# Designing an antibody Fv against a DIP1984 family protein

The target is a DIP1984 family protein from an unclassified Paenibacillus.

Target sequence: MKFAEALVNRSDLTRKIAQLKQRLERVVKVQEGEEPPEQPEALLQELERAVNEQTILIRVINRSPMR

Starting Fv, with heavy (H:) and light (L:) chains each numbered sequentially: VH: EVQLVESGGGLVQPGGSLRLSCAASGFTVSFQSMHWVRQAPGKGLEWVAATFPVLGSITYADSVKGRFTISADTSKNTAYLQMNSLRAEDTAVYYCARFNLFGRGAFDYWGQGTLVTVSS VL: DIQMTQSPSSLSASVGDRVTITCRASQSVYKRLAWYQQKPGKAPKLLIYSATSLQSGVPSRFSGSRSGTDFTLTISSLQPEDFATYYCQQSRGRSTFGQGTKVEIK

Backbone model:
Amino acid sequence: MKFAEALVNRSDLTRKIAQLKQRLERVVKVQEGEEPPEQPEALLQELERAVNEQTILIRVINRSPMR
Amino acid sequence: EVQLVESGGGLVQPGGSLRLSCAASGFTVSFQSMHWVRQAPGKGLEWVAATFPVLGSITYADSVKGRFTISADTSKNTAYLQMNSLRAEDTAVYYCARFNLFGRGAFDYWGQGTLVTVSS
Amino acid sequence: DIQMTQSPSSLSASVGDRVTITCRASQSVYKRLAWYQQKPGKAPKLLIYSATSLQSGVPSRFSGSRSGTDFTLTISSLQPEDFATYYCQQSRGRSTFGQGTKVEIK
């Protein structure tokens, strides 16, 4: 993966992670009194996957000193 | 297999400090709601503190607020309870437990507990 | 915080008896009520979640019910291994537990 692609992919993942956290917070609040609008276990798994991908990309970026 | 293992309990004088550890395996602590629940000898269960690290959520019981700090270390997959200004009434077995926020609203996994004794 | 009033504080029963334990919440907790079993020297074990749902691996003789703010744990036919202390717990707000019910087998 090229360095420039890693930077773009990291930026996209950062936005996705923020969106997933916001959706998860809403699901947590709804469960206090109503059915959640999304499957909470699947949402949590998706968030964990995205954070793990972000960690890999951070390592790729940090190994590329030419930037 | 989910496991939780507490450590760091012991004997301490009033006003002293201890740090409890809860090492987790079978899941990632950062993506779960992690709690401490204590039980004084011969008494019932008392909730102490909670953290949900990925959301940055932290809550405390009024009895420990300002004295105890809950935290988590992602690299070690471990939750902690820093206990300062300890009092005799803090004497208890301390359990860490995982809370299932979704659909269950309950503590589905518990550690074996670690004993904290605060005595002169 | 929401107070959980559990009763009785203790009971004795024979193997095969139907046993009921009750908890009352000081305000509505919806279905966010759990039941735990604790044996001496052991951590609590989840039995019932969401007021009525049986946790995986828990024998079907355990059941939970709800009527408003009143919750009941029932053991339909008491077994020797059911000697334990039982706790209810609400999770609508900061978690609070009932005082516990010690079940002794004659």
């Amino acid at each position: 993966m090229k360095f420039a692609e890693a930077l773009v992919n990291r930026s996209d993942l950062t936005r996705k992670i923020a969106q997933l956290k916001q959706r998860l917070e809403r699901v947590v609040k709804v469960q206090e009194g109503e059915e959640p609008p999304e499957q909470p276990e699947a949402l949590l798994q998706e968030l964990e996957r995205a954070v793990n991908e972000q960690t890999i990309l951070i390592r790729v970026i940090n190994r590329s000193p030419m930037r | 297999e989910v496991q939780l293992v507490e450590s760091g309990g012991g004997l301490v004088q009033p006003g002293g400090s201890l740090r409890l550890s809860c090492a987790a395996s079978g899941f990632t602590v950062s993506f779960q709601s992690m709690h401490w629940v204590r039980q004084a000898p011969g008494k019932g269960l008392e909730w102490v503190a909670a953290t949900f690290p990925v959301l940055g959520s932290i809550t405390y019981a009024d009895s420990v607020k300002g004295r105890f700090t809950i935290s988590a270390d992602t690299s070690k997959n471990t939750a902690y309870l820093q206990m300062n200004s300890l009092r005799a009434e803090d004497t208890a077995v301390y359990y860490c437990a995982r809370f299932n926020l979704f659909g269950r609203g309950a503590f589905d996994y518990w550690g074996q507990g670690t004993l904290v004794t605060v005595s002169s | 915080d929401i107070q959980m009033t559990q009763s009785p504080s203790s009971l004795s029963a024979s193997v095969g008896d139907r046993v009921t334990i009750t908890c009352r919440a000081s305000q509505s907790v919806y279905k966010r009520l759990a039941w735990y079993q604790q044996k001496p020297g052991k951590a609590p074990k989840l039995l019932i979640y969401s007021a009525t749902s049986l946790q995986s691996g828990v024998p079907s003789r355990f059941s939970g019910s709800r009527s408003g703010t009143d919750f009941t744990l029932t053991i339909s036919s008491l077994q020797p291994e059911d000697f334990a202390t039982y706790y209810c717990q609400q999770s609508r707000g900061r978690s609070t537990f009932g005082q516990g019910t010690k079940v002794e087998i004659k």

Every structure and outcome here comes from computational prediction, not from an experiment.

## CDR-L1 and the heavy-chain loops

The starting design has no reliable pose, so its residues have no known contacts. What does L:R32Y, which trades a positive charge in CDR-L1 for an aromatic ring, do?

Result: The candidate scores about level with the start, still without a settled pose, and is not kept.

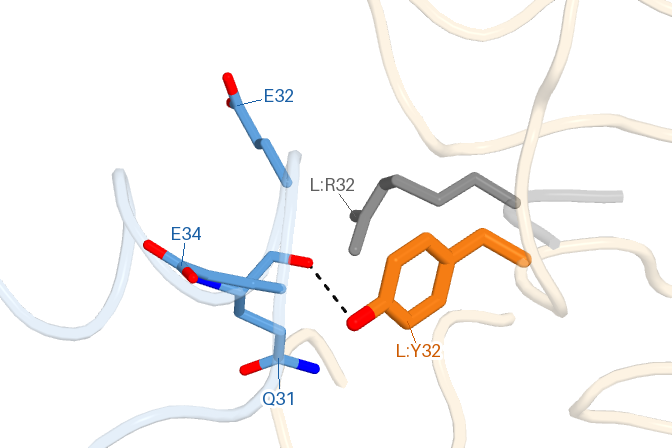
L:R32Y near target Gln31, Glu32 and Glu34, with the old side chain gray, the new one orange and target residues blue. In every panel, a dashed line is a polar contact in that particular model; the text follows the consensus of the predictions, so the two can differ.

How does H:F31W/H:F102Y, enlarging one ring in CDR-H1 and adding a hydroxyl to another in CDR-H3, fare?

Result: The pair is expected to hurt. The pose remains uncertain, so contacts offer no explanation.

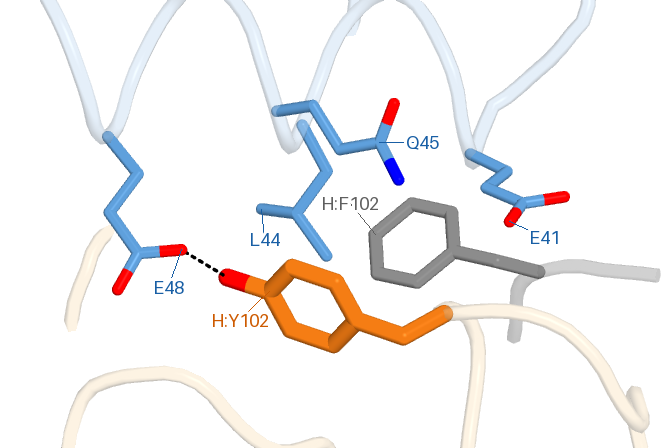
H:F102Y with target Glu41, Leu44, Gln45 and Glu48, the old binder overlaid on the new pose.

What about H:F31D/H:L55I, placing an acid in CDR-H1 and shifting a side-chain branch in CDR-H2?

Result: It scores below the start, again with no dependable pose. Neither mutation can be blamed individually.

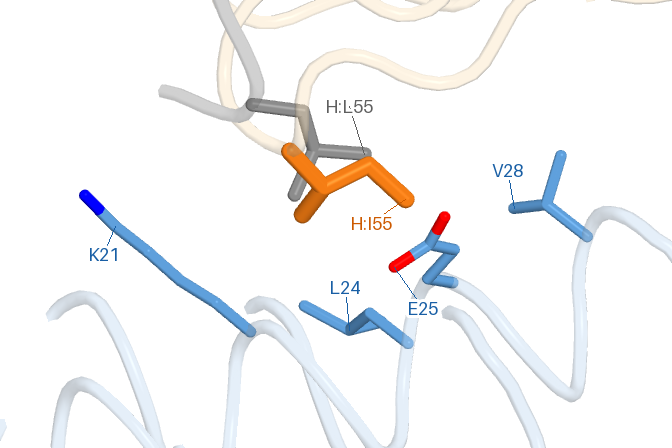
H:L55I with target Lys21, Leu24, Glu25 and Val28.

What happens with H:V54I/L:R32Y, which combines one extra carbon in CDR-H2 with the CDR-L1 tyrosine?

Result: The modelled interface improves, and this becomes the best design so far. In the pose that emerges, H:Ile54 packs against the target's helical residues Lys21 and Leu47. L:Tyr32 rests on target Gln31 and hydrogen-bonds to it and to the Gly33 backbone. Tyrosine alone made little difference, so isoleucine appears to matter, though the two may act together.

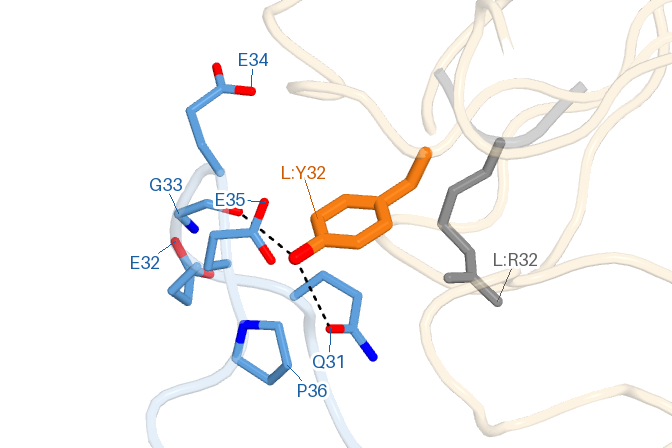
L:R32Y with the target loop from Gln31 to Pro36.

H:Ile54 lies against target Lys21 and Leu47. How does the larger ring of H:I54Y suit that spot?

Result: The candidate scores far below the best design so far and loses its reliable pose. A site that accepts a compact aliphatic group may lack room for tyrosine.

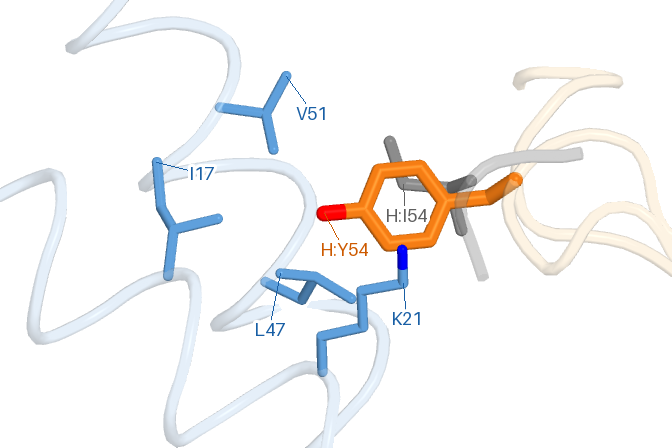
H:I54Y with target Ile17, Lys21, Leu47 and Val51.

L:Tyr32 engages target Gln31 and Gly33. What follows from L:Y32P?

Result: The modelled interface deteriorates, leaving no trustworthy pose. Proline cannot supply tyrosine's hydrogen bonds and may also distort CDR-L1.

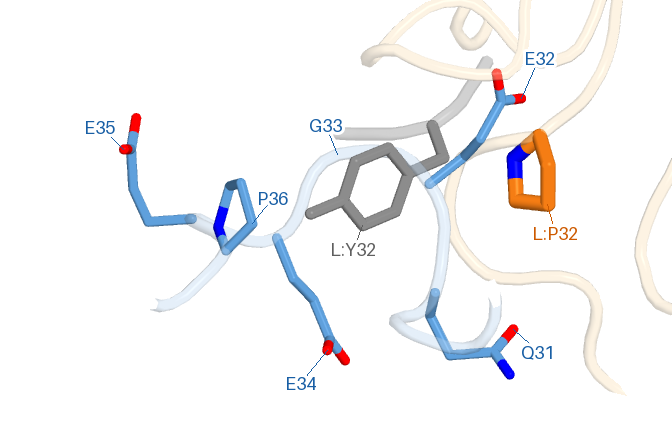
L:Y32P with target residues Gln31 through Pro36.

## CDR-H3 and its surroundings

H:Phe102 packs against target Pro40 and Leu44. What does H:F102K, exchanging the ring for a flexible, positive side chain, do?

Result: It is expected to help and is carried forward. H:Lys102 now lies along target Glu41. Its charge plausibly suits this acidic neighbor, although the model shows packing and no salt bridge.

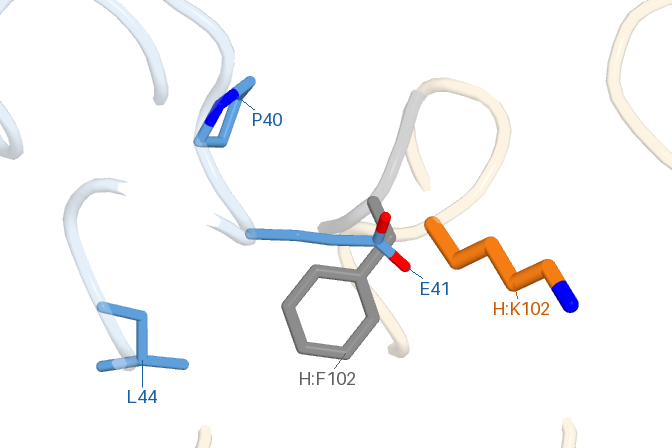
H:F102K with target Pro40, Glu41 and Leu44.

With H:Lys102 against target Glu41, how does H:K102Y compare?

Result: The candidate falls far below the lysine design, and its pose becomes uncertain. Tyrosine removes the charge and adds a rigid ring, either of which could be responsible.

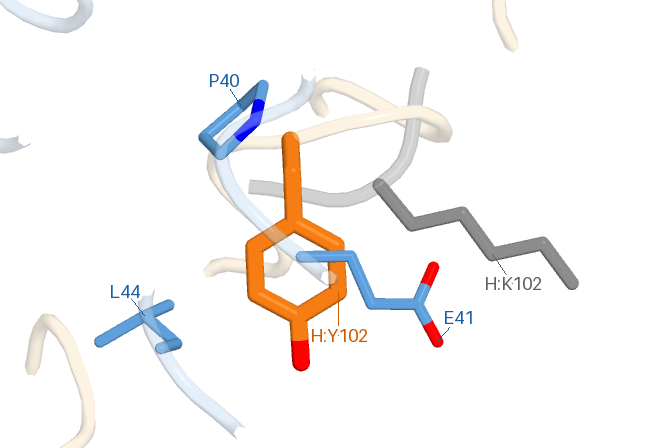
H:K102Y with target Pro40, Glu41 and Leu44.

H:Ser33 in CDR-H1 has no consistent target contact, while H:Lys102 meets Glu41. What does H:S33A/H:K102F bring?

Result: The modelled interface deteriorates sharply. H:Ala33 makes no consistent contact either. H:Phe102 settles against target Leu24, Val27, Val28 and Pro40, while H:Leu101 loses Pro40. The ring may displace its neighbor, but the alanine's share of the decline is unknown.

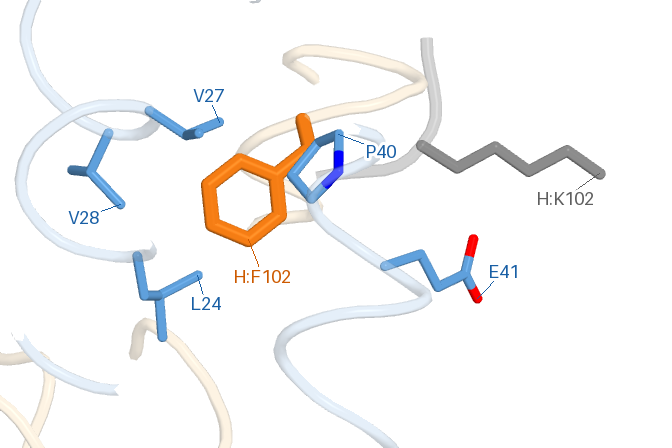
H:K102F with target Leu24, Val27, Val28, Pro40 and Glu41, the old binder overlaid on the new pose.

## CDR-L3 and the other contact loops

L:Gly93 in CDR-L3 only grazes target Val30. What does adding a small, branched side chain with L:G93T do?

Result: The candidate scores above the best design so far and replaces it. L:Thr93 merely brushes target Gln31, but contacts shift elsewhere. H:Leu101 gains target Leu44, and H:Arg104 forms a salt bridge with Glu35 and a hydrogen bond to the Glu34 backbone. L:Lys31 gives up its bonds to those glutamates, and L:Tyr32 its bond to Gly33. Threonine may act indirectly, by restraining CDR-L3.

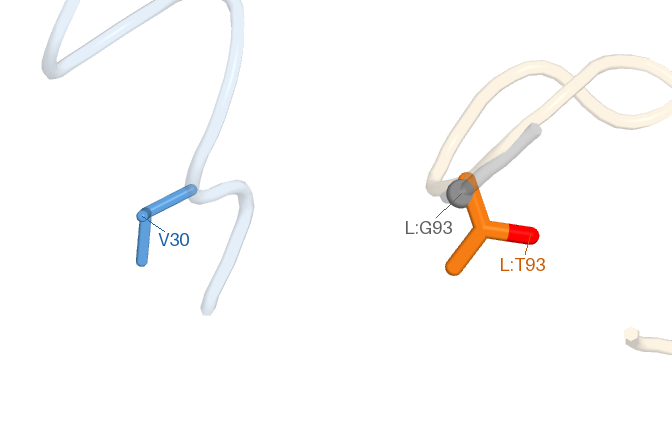
L:G93T with target Val30.

H:Lys102 still packs on target Glu41. How does H:K102R, which keeps the charge, fare?

Result: It is expected to hurt. Arginine also meets Glu41, and L:Lys31 regains its salt bridge with target Glu35. However, H:Leu101 loses Leu44, and the L:Ser91 backbone loses a hydrogen bond to Gln31. Charge alone seems insufficient, and arginine's broader tip may shift the fit.

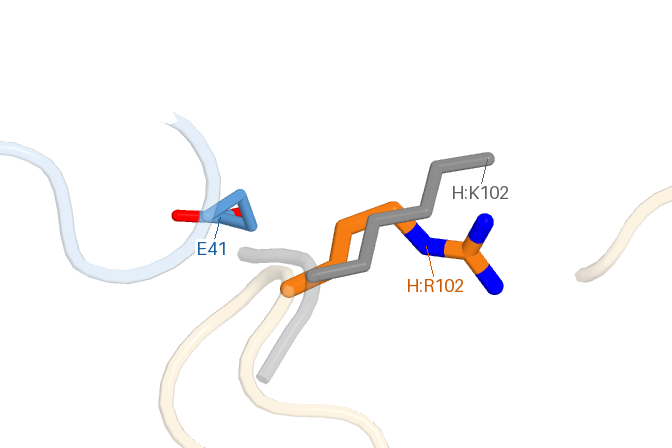
H:K102R with target Glu41.

H:Phe52 in CDR-H2 covers target Leu44. What is the effect of H:F52D?

Result: The score drops steeply, and no reliable pose remains. A short, charged side chain is probably a poor partner for this hydrophobic helix surface.

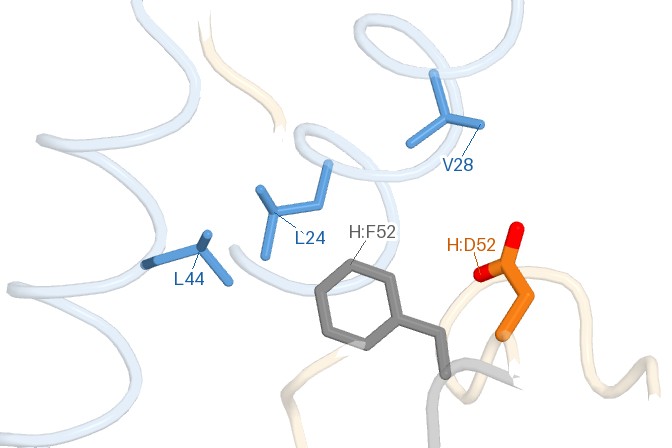
H:F52D with target Leu24, Val28 and Leu44.

L:Tyr30 lies across target Glu32, Gly33 and Glu34, hydrogen-bonding to the Gly33 backbone. What about the smaller, more polar ring of L:Y30H?

Result: The modelled interface deteriorates greatly. Histidine keeps those contacts and adds hydrogen bonds to target Glu34 and the Gln31 backbone. L:Lys31 and L:Tyr32 also gain bonds to that loop. But H:Arg104 leaves Glu34 and Glu35 for the Val27 backbone, and H:Leu101 loses Leu44. The new bonds apparently cannot make up for the disturbed CDR-H3.

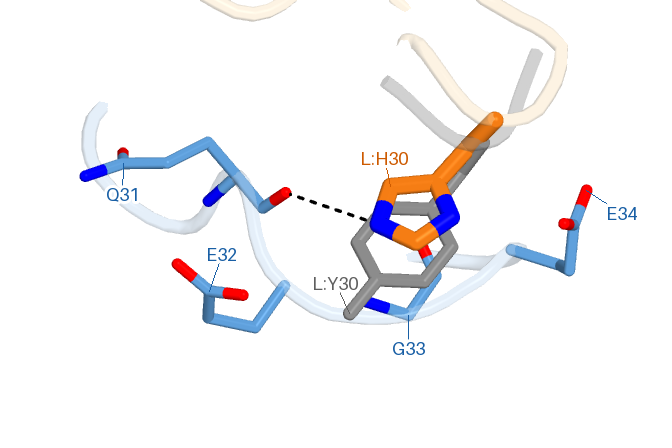
L:Y30H with target Gln31, Glu32, Gly33 and Glu34.

H:Ile54 touches target Lys21 and Leu47, and H:Lys102 touches Glu41. How does H:I54V/H:K102E compare?

Result: The pair is expected to hurt substantially. Valine keeps Leu47 but no longer reaches Lys21, and H:Glu102 puts a negative charge beside Glu41. H:Leu55 loses target Glu25, H:Leu101 loses Leu44 and L:Ser91 loses Gln31, though L:Lys31 regains Glu35. Reduced packing and repulsion are both plausible causes, and this candidate cannot separate them.

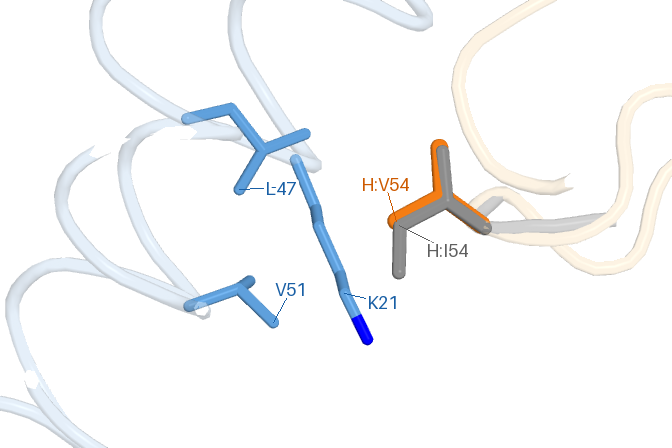
H:I54V with target Lys21, Leu47 and Val51.

L:Thr93 just brushes target Gln31. What does the larger, nonpolar side chain of L:T93L do?

Result: It scores below the threonine design. Leucine finds no lasting contact, and H:Leu101 loses target Leu44. H:Arg104 abandons Glu34 and Glu35 to hydrogen-bond with Gln31 and the Val27 and Val30 backbones. Again, this position seems to act through other residues.

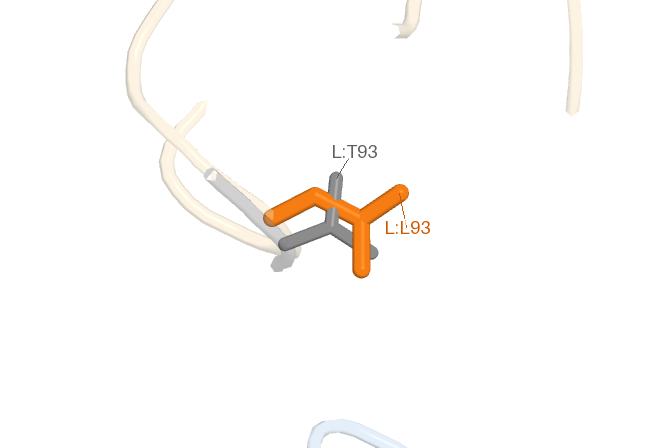
L:T93L, with no target residue close enough to be drawn.

## What this target wants

The best design overall carries H:V54I/H:F102K/L:R32Y/L:G93T. It scores far above the start and has a confidently predicted interface.

Final sequence: VH: EVQLVESGGGLVQPGGSLRLSCAASGFTVSFQSMHWVRQAPGKGLEWVAATFPILGSITYADSVKGRFTISADTSKNTAYLQMNSLRAEDTAVYYCARFNLKGRGAFDYWGQGTLVTVSS VL: DIQMTQSPSSLSASVGDRVTITCRASQSVYKYLAWYQQKPGKAPKLLIYSATSLQSGVPSRFSGSRSGTDFTLTISSLQPEDFATYYCQQSRTRSTFGQGTKVEIK

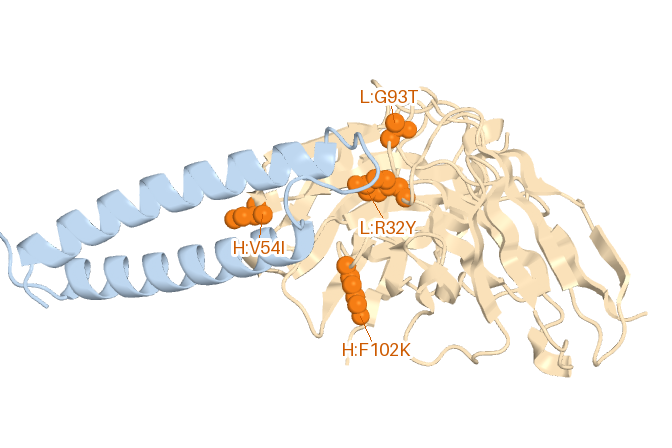
The whole final complex, with the target pale blue, the binder pale orange and side chains that differ from the start as orange spheres.

On the target's helices, the predictions favor hydrophobic packing by the heavy chain. H:Phe52 covers Leu44, H:Ile54 meets Lys21 and Leu47, and H:Leu101 spans Val28, Pro40, Glu41 and Leu44. H:Leu55 rests on Lys21, Leu24 and Glu25, and H:Phe31 on Glu48 and Val51, though neither was varied alone. Beside target Glu41, lysine is the preferred residue of those tried at H:102.

On the target's Gln31–Pro36 loop, they favor tyrosines at L:30 and L:32, supported by hydrogen bonds from L:Ser91 and L:Arg92 to Gln31. H:Arg104 pairs with target Glu35, and the framework residue L:Arg66 with Glu34. At L:93, threonine does better than glycine or leucine despite making little contact.

The predictions argue against an acid at H:52, tyrosine at H:54, histidine at L:30 and proline at L:32. They disfavor rings and arginine at H:102, and probably an acid too. Extra contacts are no guarantee of a better score, particularly when H:Leu101 slips off target Leu44 or H:Arg104 leaves Glu35.